# Mutating a minibinder against a response regulator

A leucine flanked by an aspartate and two isoleucines marks a helical patch on the target, a response regulator from a Cyclobacteriaceae bacterium.

Target sequence: MSKVLLVDDEEDICILLSQILAKEGFETTYVLNLEDARERLSTERYDSAFIDLNLPDGIGSQLIPLIKEKDSDTKVIVISAFDSGLAKASKEGADYLIKKPFSRSIVLSALNDLDLR

Starting binder, 88 residues: MIRFRNIEDGEARRFAERIAELALSVEHNPELEEKLRKLIEEAFSGYDLKVSGKIPDPNGDVYGLVYLDRFLLAVDVTEDSIEITLVR

The two are predicted to dock like this:
Amino acid sequence: MSKVLLVDDEEDICILLSQILAKEGFETTYVLNLEDARERLSTERYDSAFIDLNLPDGIGSQLIPLIKEKDSDTKVIVISAFDSGLAKASKEGADYLIKKPFSRSIVLSALNDLDLR
Amino acid sequence: MIRFRNIEDGEARRFAERIAELALSVEHNPELEEKLRKLIEEAFSGYDLKVSGKIPDPNGDVYGLVYLDRFLLAVDVTEDSIEITLVR
Repeated sequence: MSKVLLVDDEEDICILLSQILAKEGFETTYVLNLEDARERLSTERYDSAFIDLNLPDGIGSQLIPLIKEKDSDTKVIVISAFDSGLAKASKEGADYLIKKPFSRSIVLSALNDLDLR
Repeated sequence: MIRFRNIEDGEARRFAERIAELALSVEHNPELEEKLRKLIEEAFSGYDLKVSGKIPDPNGDVYGLVYLDRFLLAVDVTEDSIEITLVR
């Protein structure tokens, strides 16, 4: 079963995204801040990660090199309300970009485009 | 079709059934989310209630969260189905 890490300080988003992904057969774990994400990544590898850029304790794109160093095959999906944040995340190695607000169909399209389903 | 997932608690089941009934009473169109939210807020006005978690859908589907007393319910309404899941 593919493992997914969700990183977003909006817990409602994490819960709803977890439900979408669970229906697609993914095992999800979510954290609400950068520090907790770093801790999870230190102890476990994931097949993909959905990362919000605006976290209470830092910028989520800081996780990209940590994720890629642990497993370069891990797909990183960055979510942001701002176009400038998305462009920066692309330069930092994000595999897919989603603009907030996003729909269920956009999430499913990301999975298809990355060959995760 | 109506489905209740992960709902073993009798009170949570009664809440979920009421929400499904409200969802059935509203036409499936882009205004469904707003109308359903208002109906839920009216029906449960005496409870510890928060309706949250909007994922927009151009088809008029609804996918959101209802915090109702100690329960958290995920509500998923499409043209053909209503599915309510007890999250916790």

The structures here are models, so every effect on binding is a prediction rather than a measurement. Each mutant is compared with the parent, the best design so far. All mutations are in the binder.

## L65Y/D76S

Problem: Binder L65 packs against target D12, I15 and L16, while D76 forms salt bridges with target K23 and R104. What does L65Y/D76S do?

Solution: It is expected to hurt greatly, and no reliable binding pose emerges. Tyrosine may crowd the helix and serine removes a complementary charge, but their effects cannot be separated.

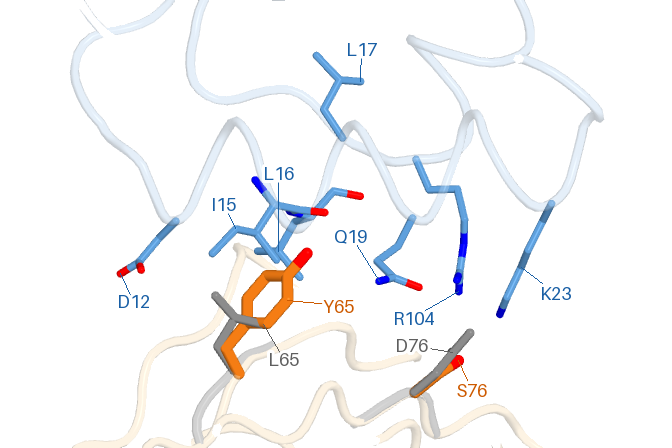
L65Y/D76S overlaid on the parent's pose, with old side chains gray, new ones orange, and target residues, including L16, K23 and R104, blue. Here and below, any dashes link polar atoms that lie close in one sampled model; the text follows the consensus of the predictions, so the two can differ.

## P56Q/Y67H

Problem: P56 rests on target P101; Y67 packs against and hydrogen-bonds to target D12. How does P56Q/Y67H compare?

Solution: Predicted binding is about the same, so the parent stays. Q56 only grazes the target, but H67 keeps the hydrogen bond and binder D57 gains bonds to target S103 and S105, perhaps compensating.

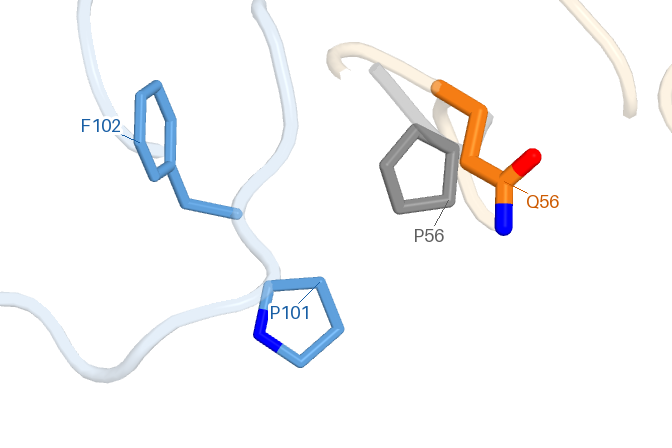
P56Q beside target P101 and F102.

## Y63F/G64F

Problem: Y63 lies against target L16 and I20, and G64 skims L16. What follows from Y63F/G64F?

Solution: The pair is expected to help and becomes the parent. F63 adds packing on target Q19, F64 still only skims L16, and binder P56 leaves target P101. Dropping a hydroxyl may suit this nonpolar patch, or replacing glycine may steady the strand.

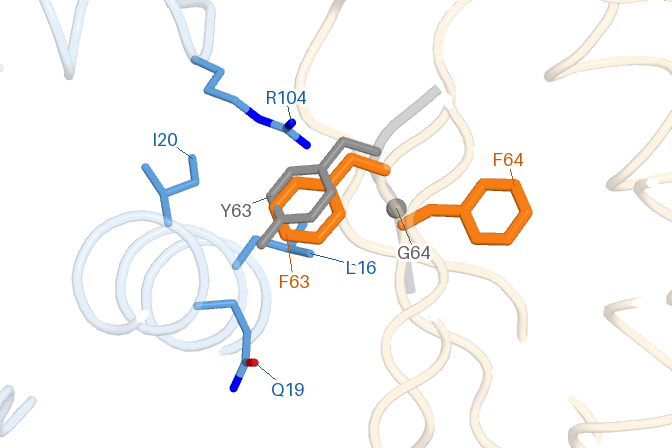
Y63F/G64F near target L16, Q19, I20 and R104.

## E34D

Problem: E34, on the binder's second helix, has no lasting target contact. Does shortening it matter?

Solution: No real change is expected, and the parent stands. D34 keeps the charge and also stays off the target, although binder F63 loses its Q19 contact.

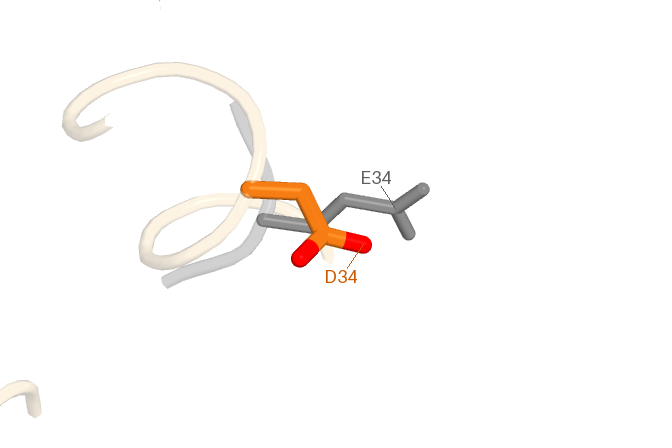
E34D, with no target residue close enough to draw.

## Y67R/E83D

Problem: Y67 hydrogen-bonds to target D12, and E83 pairs with target K23. What happens with Y67R/E83D?

Solution: This mutant is expected to hurt and is dropped. D83 keeps the salt bridge and binder P56 regains target P101, but R67 holds no steady contact despite a charge opposite to D12's. Losing tyrosine's bond and packing is the likelier cause.

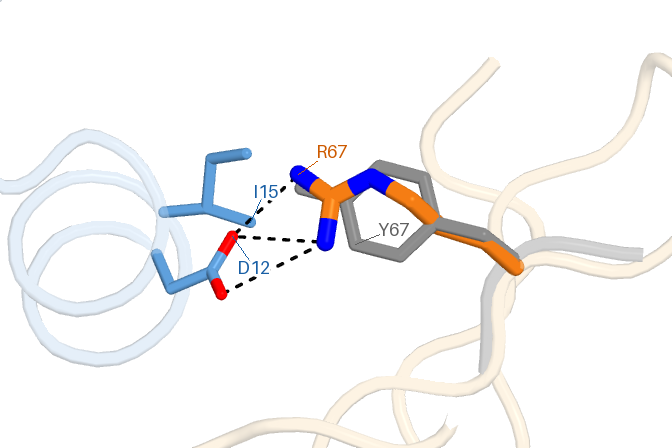
Y67R near target D12 and I15.

## G10E

Problem: G10, in the binder's first helix, makes no steady target contact. What does glutamate do here?

Solution: Binding is predicted to stay much the same, probably because the new side chain also misses the target. The parent is retained.

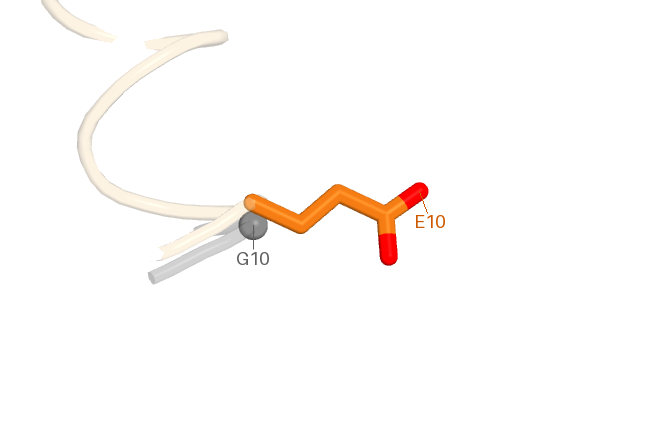
G10E, with no target residue within drawing range.

## S52Y/L65H

Problem: S52 hydrogen-bonds to target D12, beside L65's contact with D12, I15 and L16. How does S52Y/L65H fare?

Solution: Expect it to hurt severely; the model finds no convincing pose, and the parent stays. Tyrosine may be too bulky to replace serine's bond, and histidine too polar to replace leucine.

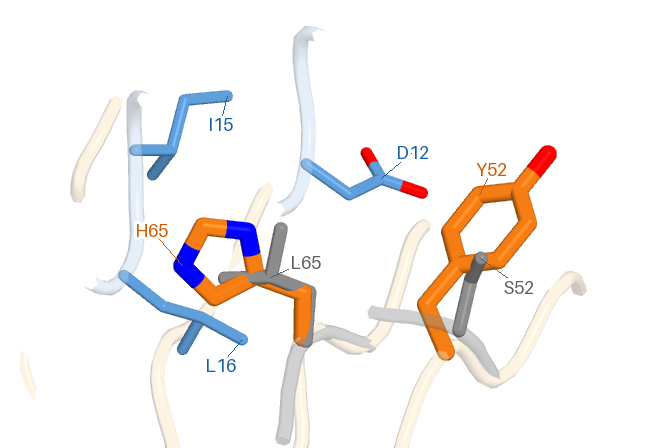
S52Y/L65H superimposed on the parent's pose, near target D12, I15 and L16.

## G53A/Y67H

Problem: Loop residue G53 brushes target D12 and L16, and Y67 bonds to and packs on D12. What about G53A/Y67H?

Solution: The combination is expected to hurt and is discarded. A53 packs on D12, H67 keeps only the hydrogen bond, and binder P56 loses contact with target F102. Y67H appeared in an earlier neutral pair, so alanine may strain the loop, though neither mutation is tested alone.

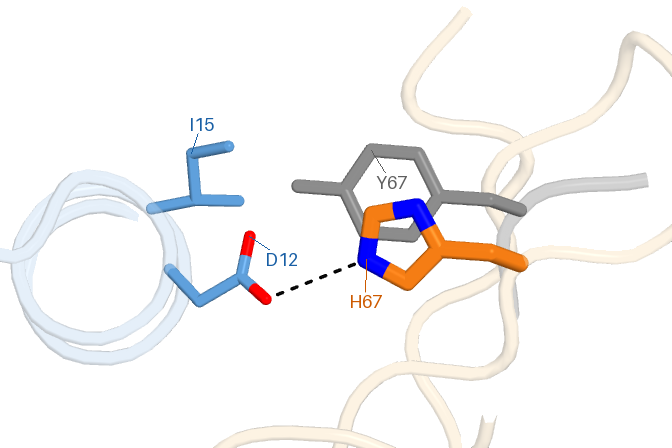
Y67H beside target D12 and I15.

## N29G/R37K/L39A

Problem: Loop residue N29 and helix residues R37 and L39 all lack steady target contacts. What does N29G/R37K/L39A change?

Solution: Together they are expected to help, and all are carried forward. The new residues also stay off the target, so contacts do not explain the gain.

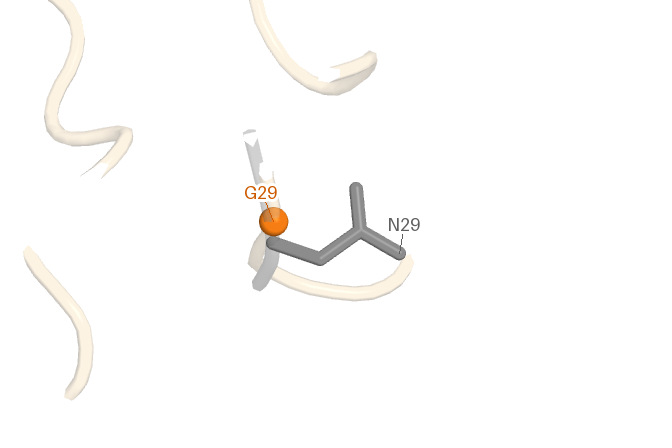
N29G, too far from the target for any of its residues to appear.

## L72F

Problem: L72, on the binder's fifth strand, packs against target I15. What is the effect of phenylalanine?

Solution: L72F is expected to hurt badly and is rejected. No dependable pose remains, suggesting that a rigid ring cannot fit where leucine does.

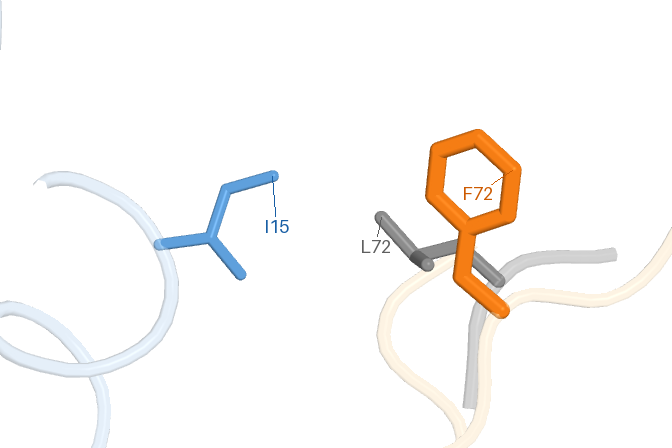
L72F next to target I15.

## F63Y/R88G

Problem: F63 covers target L16 and I20, while terminal R88 lightly touches target I15 and Y30. Where does F63Y/R88G lead?

Solution: It is expected to hurt greatly, leaving the parent in place. Y63 still covers L16 and I20, but G88 has no steady contact and binder V87 loses target I15. Either the restored hydroxyl or a looser final strand could be responsible.

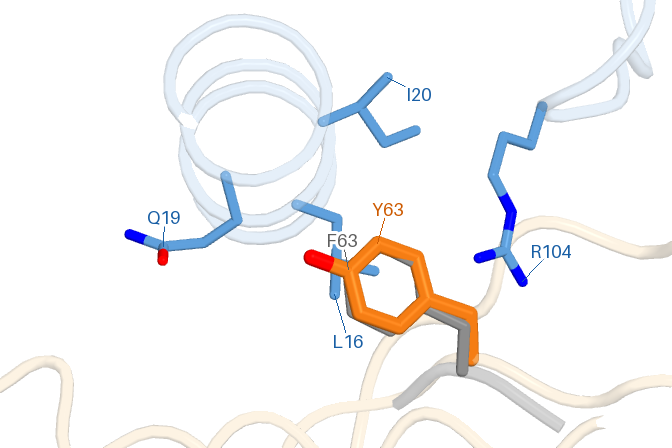
F63Y near target L16, Q19, I20 and R104.

## R5K/I55V

Problem: R5 sits near the similarly charged target K23, and I55 packs on target L16, F102 and S103. How does R5K/I55V perform?

Solution: These mutations are expected to hurt and are not kept. K5 has no steady target contact, and V55 merely grazes F102 and S103. Valine, one carbon shorter, probably fills the space poorly, though its effect is not isolated.

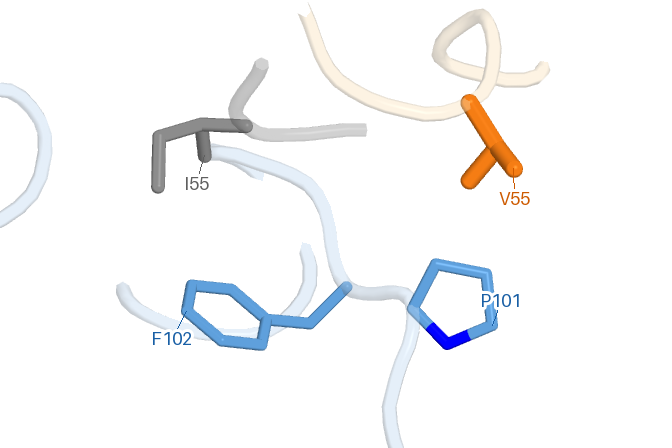
I55V near target P101 and F102, with the old binder overlaid on the new pose.

## L65R

Problem: L65 touches acidic D12 as well as nonpolar I15 and L16 on the target. What does arginine do?

Solution: The mutation is expected to hurt severely, with no trustworthy pose, and is discarded. Burying a long, charged side chain against I15 and L16 probably outweighs any attraction to D12.

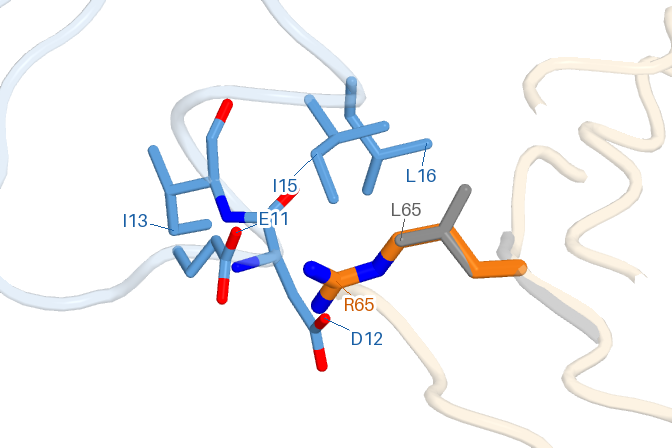
L65R laid onto the parent's pose, near target E11, D12, I13, I15 and L16.

## A20V/P56K

Problem: Helix residue A20 has no steady target contact, and P56 packs on target F102. What comes of A20V/P56K?

Solution: This mutant is expected to help and becomes the parent. V20 stays off the target, while K56 packs on target P101 and forms a backbone-to-backbone hydrogen bond with F102. Binder K50 gains a salt bridge to target D12, and binder K54 pairs with target E10 and packs on I13. Replacing proline frees a backbone NH, which may matter, but V20 could contribute too.

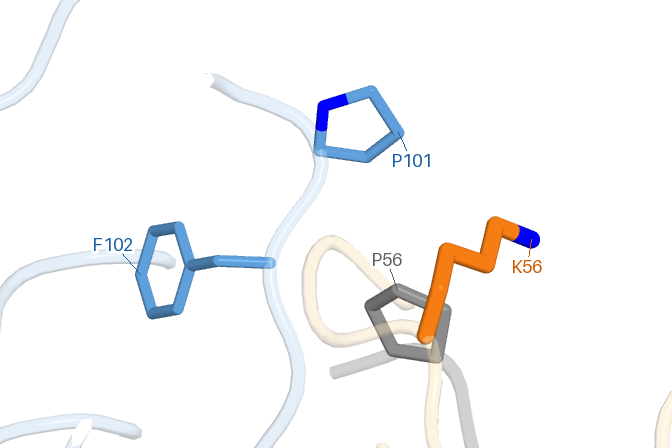
P56K beside target P101 and F102.

## L65A

Problem: L65 spans target D12, I15 and L16. How does a smaller nonpolar residue compare?

Solution: Alanine is expected to hurt, so leucine stays. A65 reaches only L16. Binder S52 and K54 now pack on D12, but K50 and Y67 lose their bonds to it. Alanine seems to underfill a space that the larger or more polar replacements fit even less well.

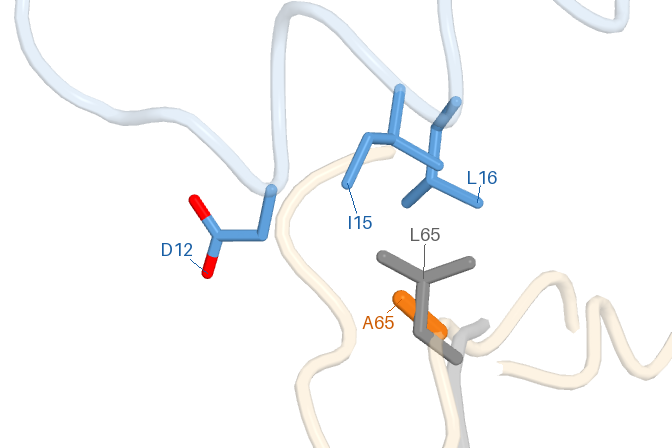
L65A near target D12, I15 and L16.

## K54V

Problem: Loop residue K54 forms a salt bridge with target E10 and packs on target I13. What does valine do?

Solution: K54V is expected to help and is kept. V54 only brushes I13 and L16; K50's salt bridge and K56's contacts with P101 and F102 also disappear. However, binder I55 gains packing on target I20 and R104, and D57 bonds to the backbone of target S105. Valine may let this segment settle more snugly.

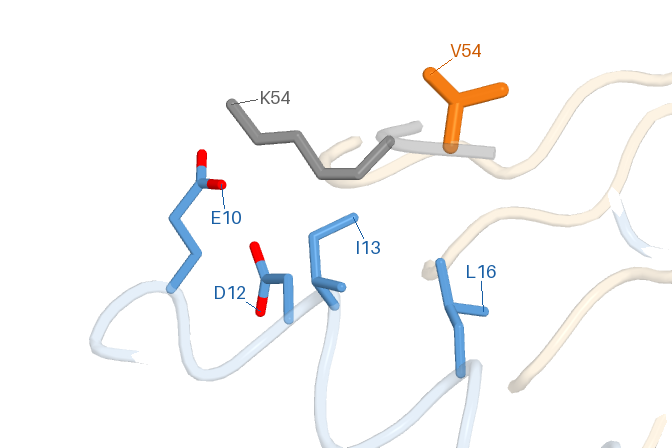
K54V near target E10, D12, I13 and L16.

## The resulting design

The best design carries A20V/N29G/R37K/L39A/K54V/P56K/Y63F/G64F. It is predicted to bind far better than the start, with a confidently modeled interface.

Final sequence: MIRFRNIEDGEARRFAERIVELALSVEHGPELEEKLKKAIEEAFSGYDLKVSGVIKDPNGDVFFLVYLDRFLLAVDVTEDSIEITLVR

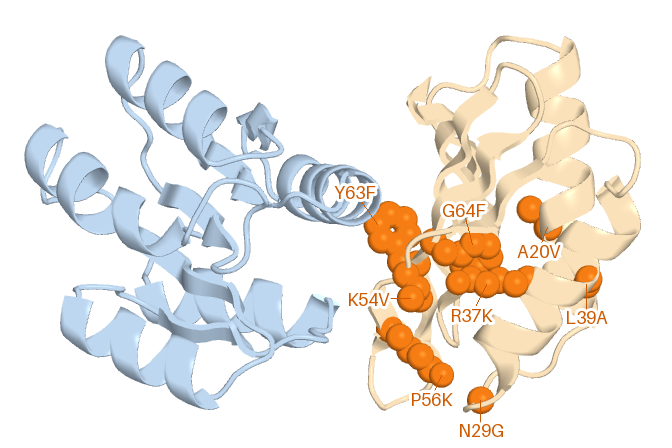
The final complex, with the target pale blue, the binder pale orange and mutated side chains as orange spheres.

## What this target wants

The predictions favor closely fitted nonpolar side chains around target L16: leucine at binder position 65, isoleucine at 55 reaching I20 and the F102 loop, and phenylalanine at 63, introduced together with F64. They also favor leucine at 72 and valine over lysine at 54.

Polar contacts border this core in the model. Binder S52 and Y67 hydrogen-bond to target D12, D57 bonds to target R104 and S105, and acidic D76 and E83 pair with target K23, D76 also reaching R104.

The models argue against charge, rings or alanine at 65, a ring at 72 and, less certainly, valine at 55 or arginine at 67. They do not reward every salt bridge: at 54, giving one up accompanies better packing nearby and stronger predicted binding.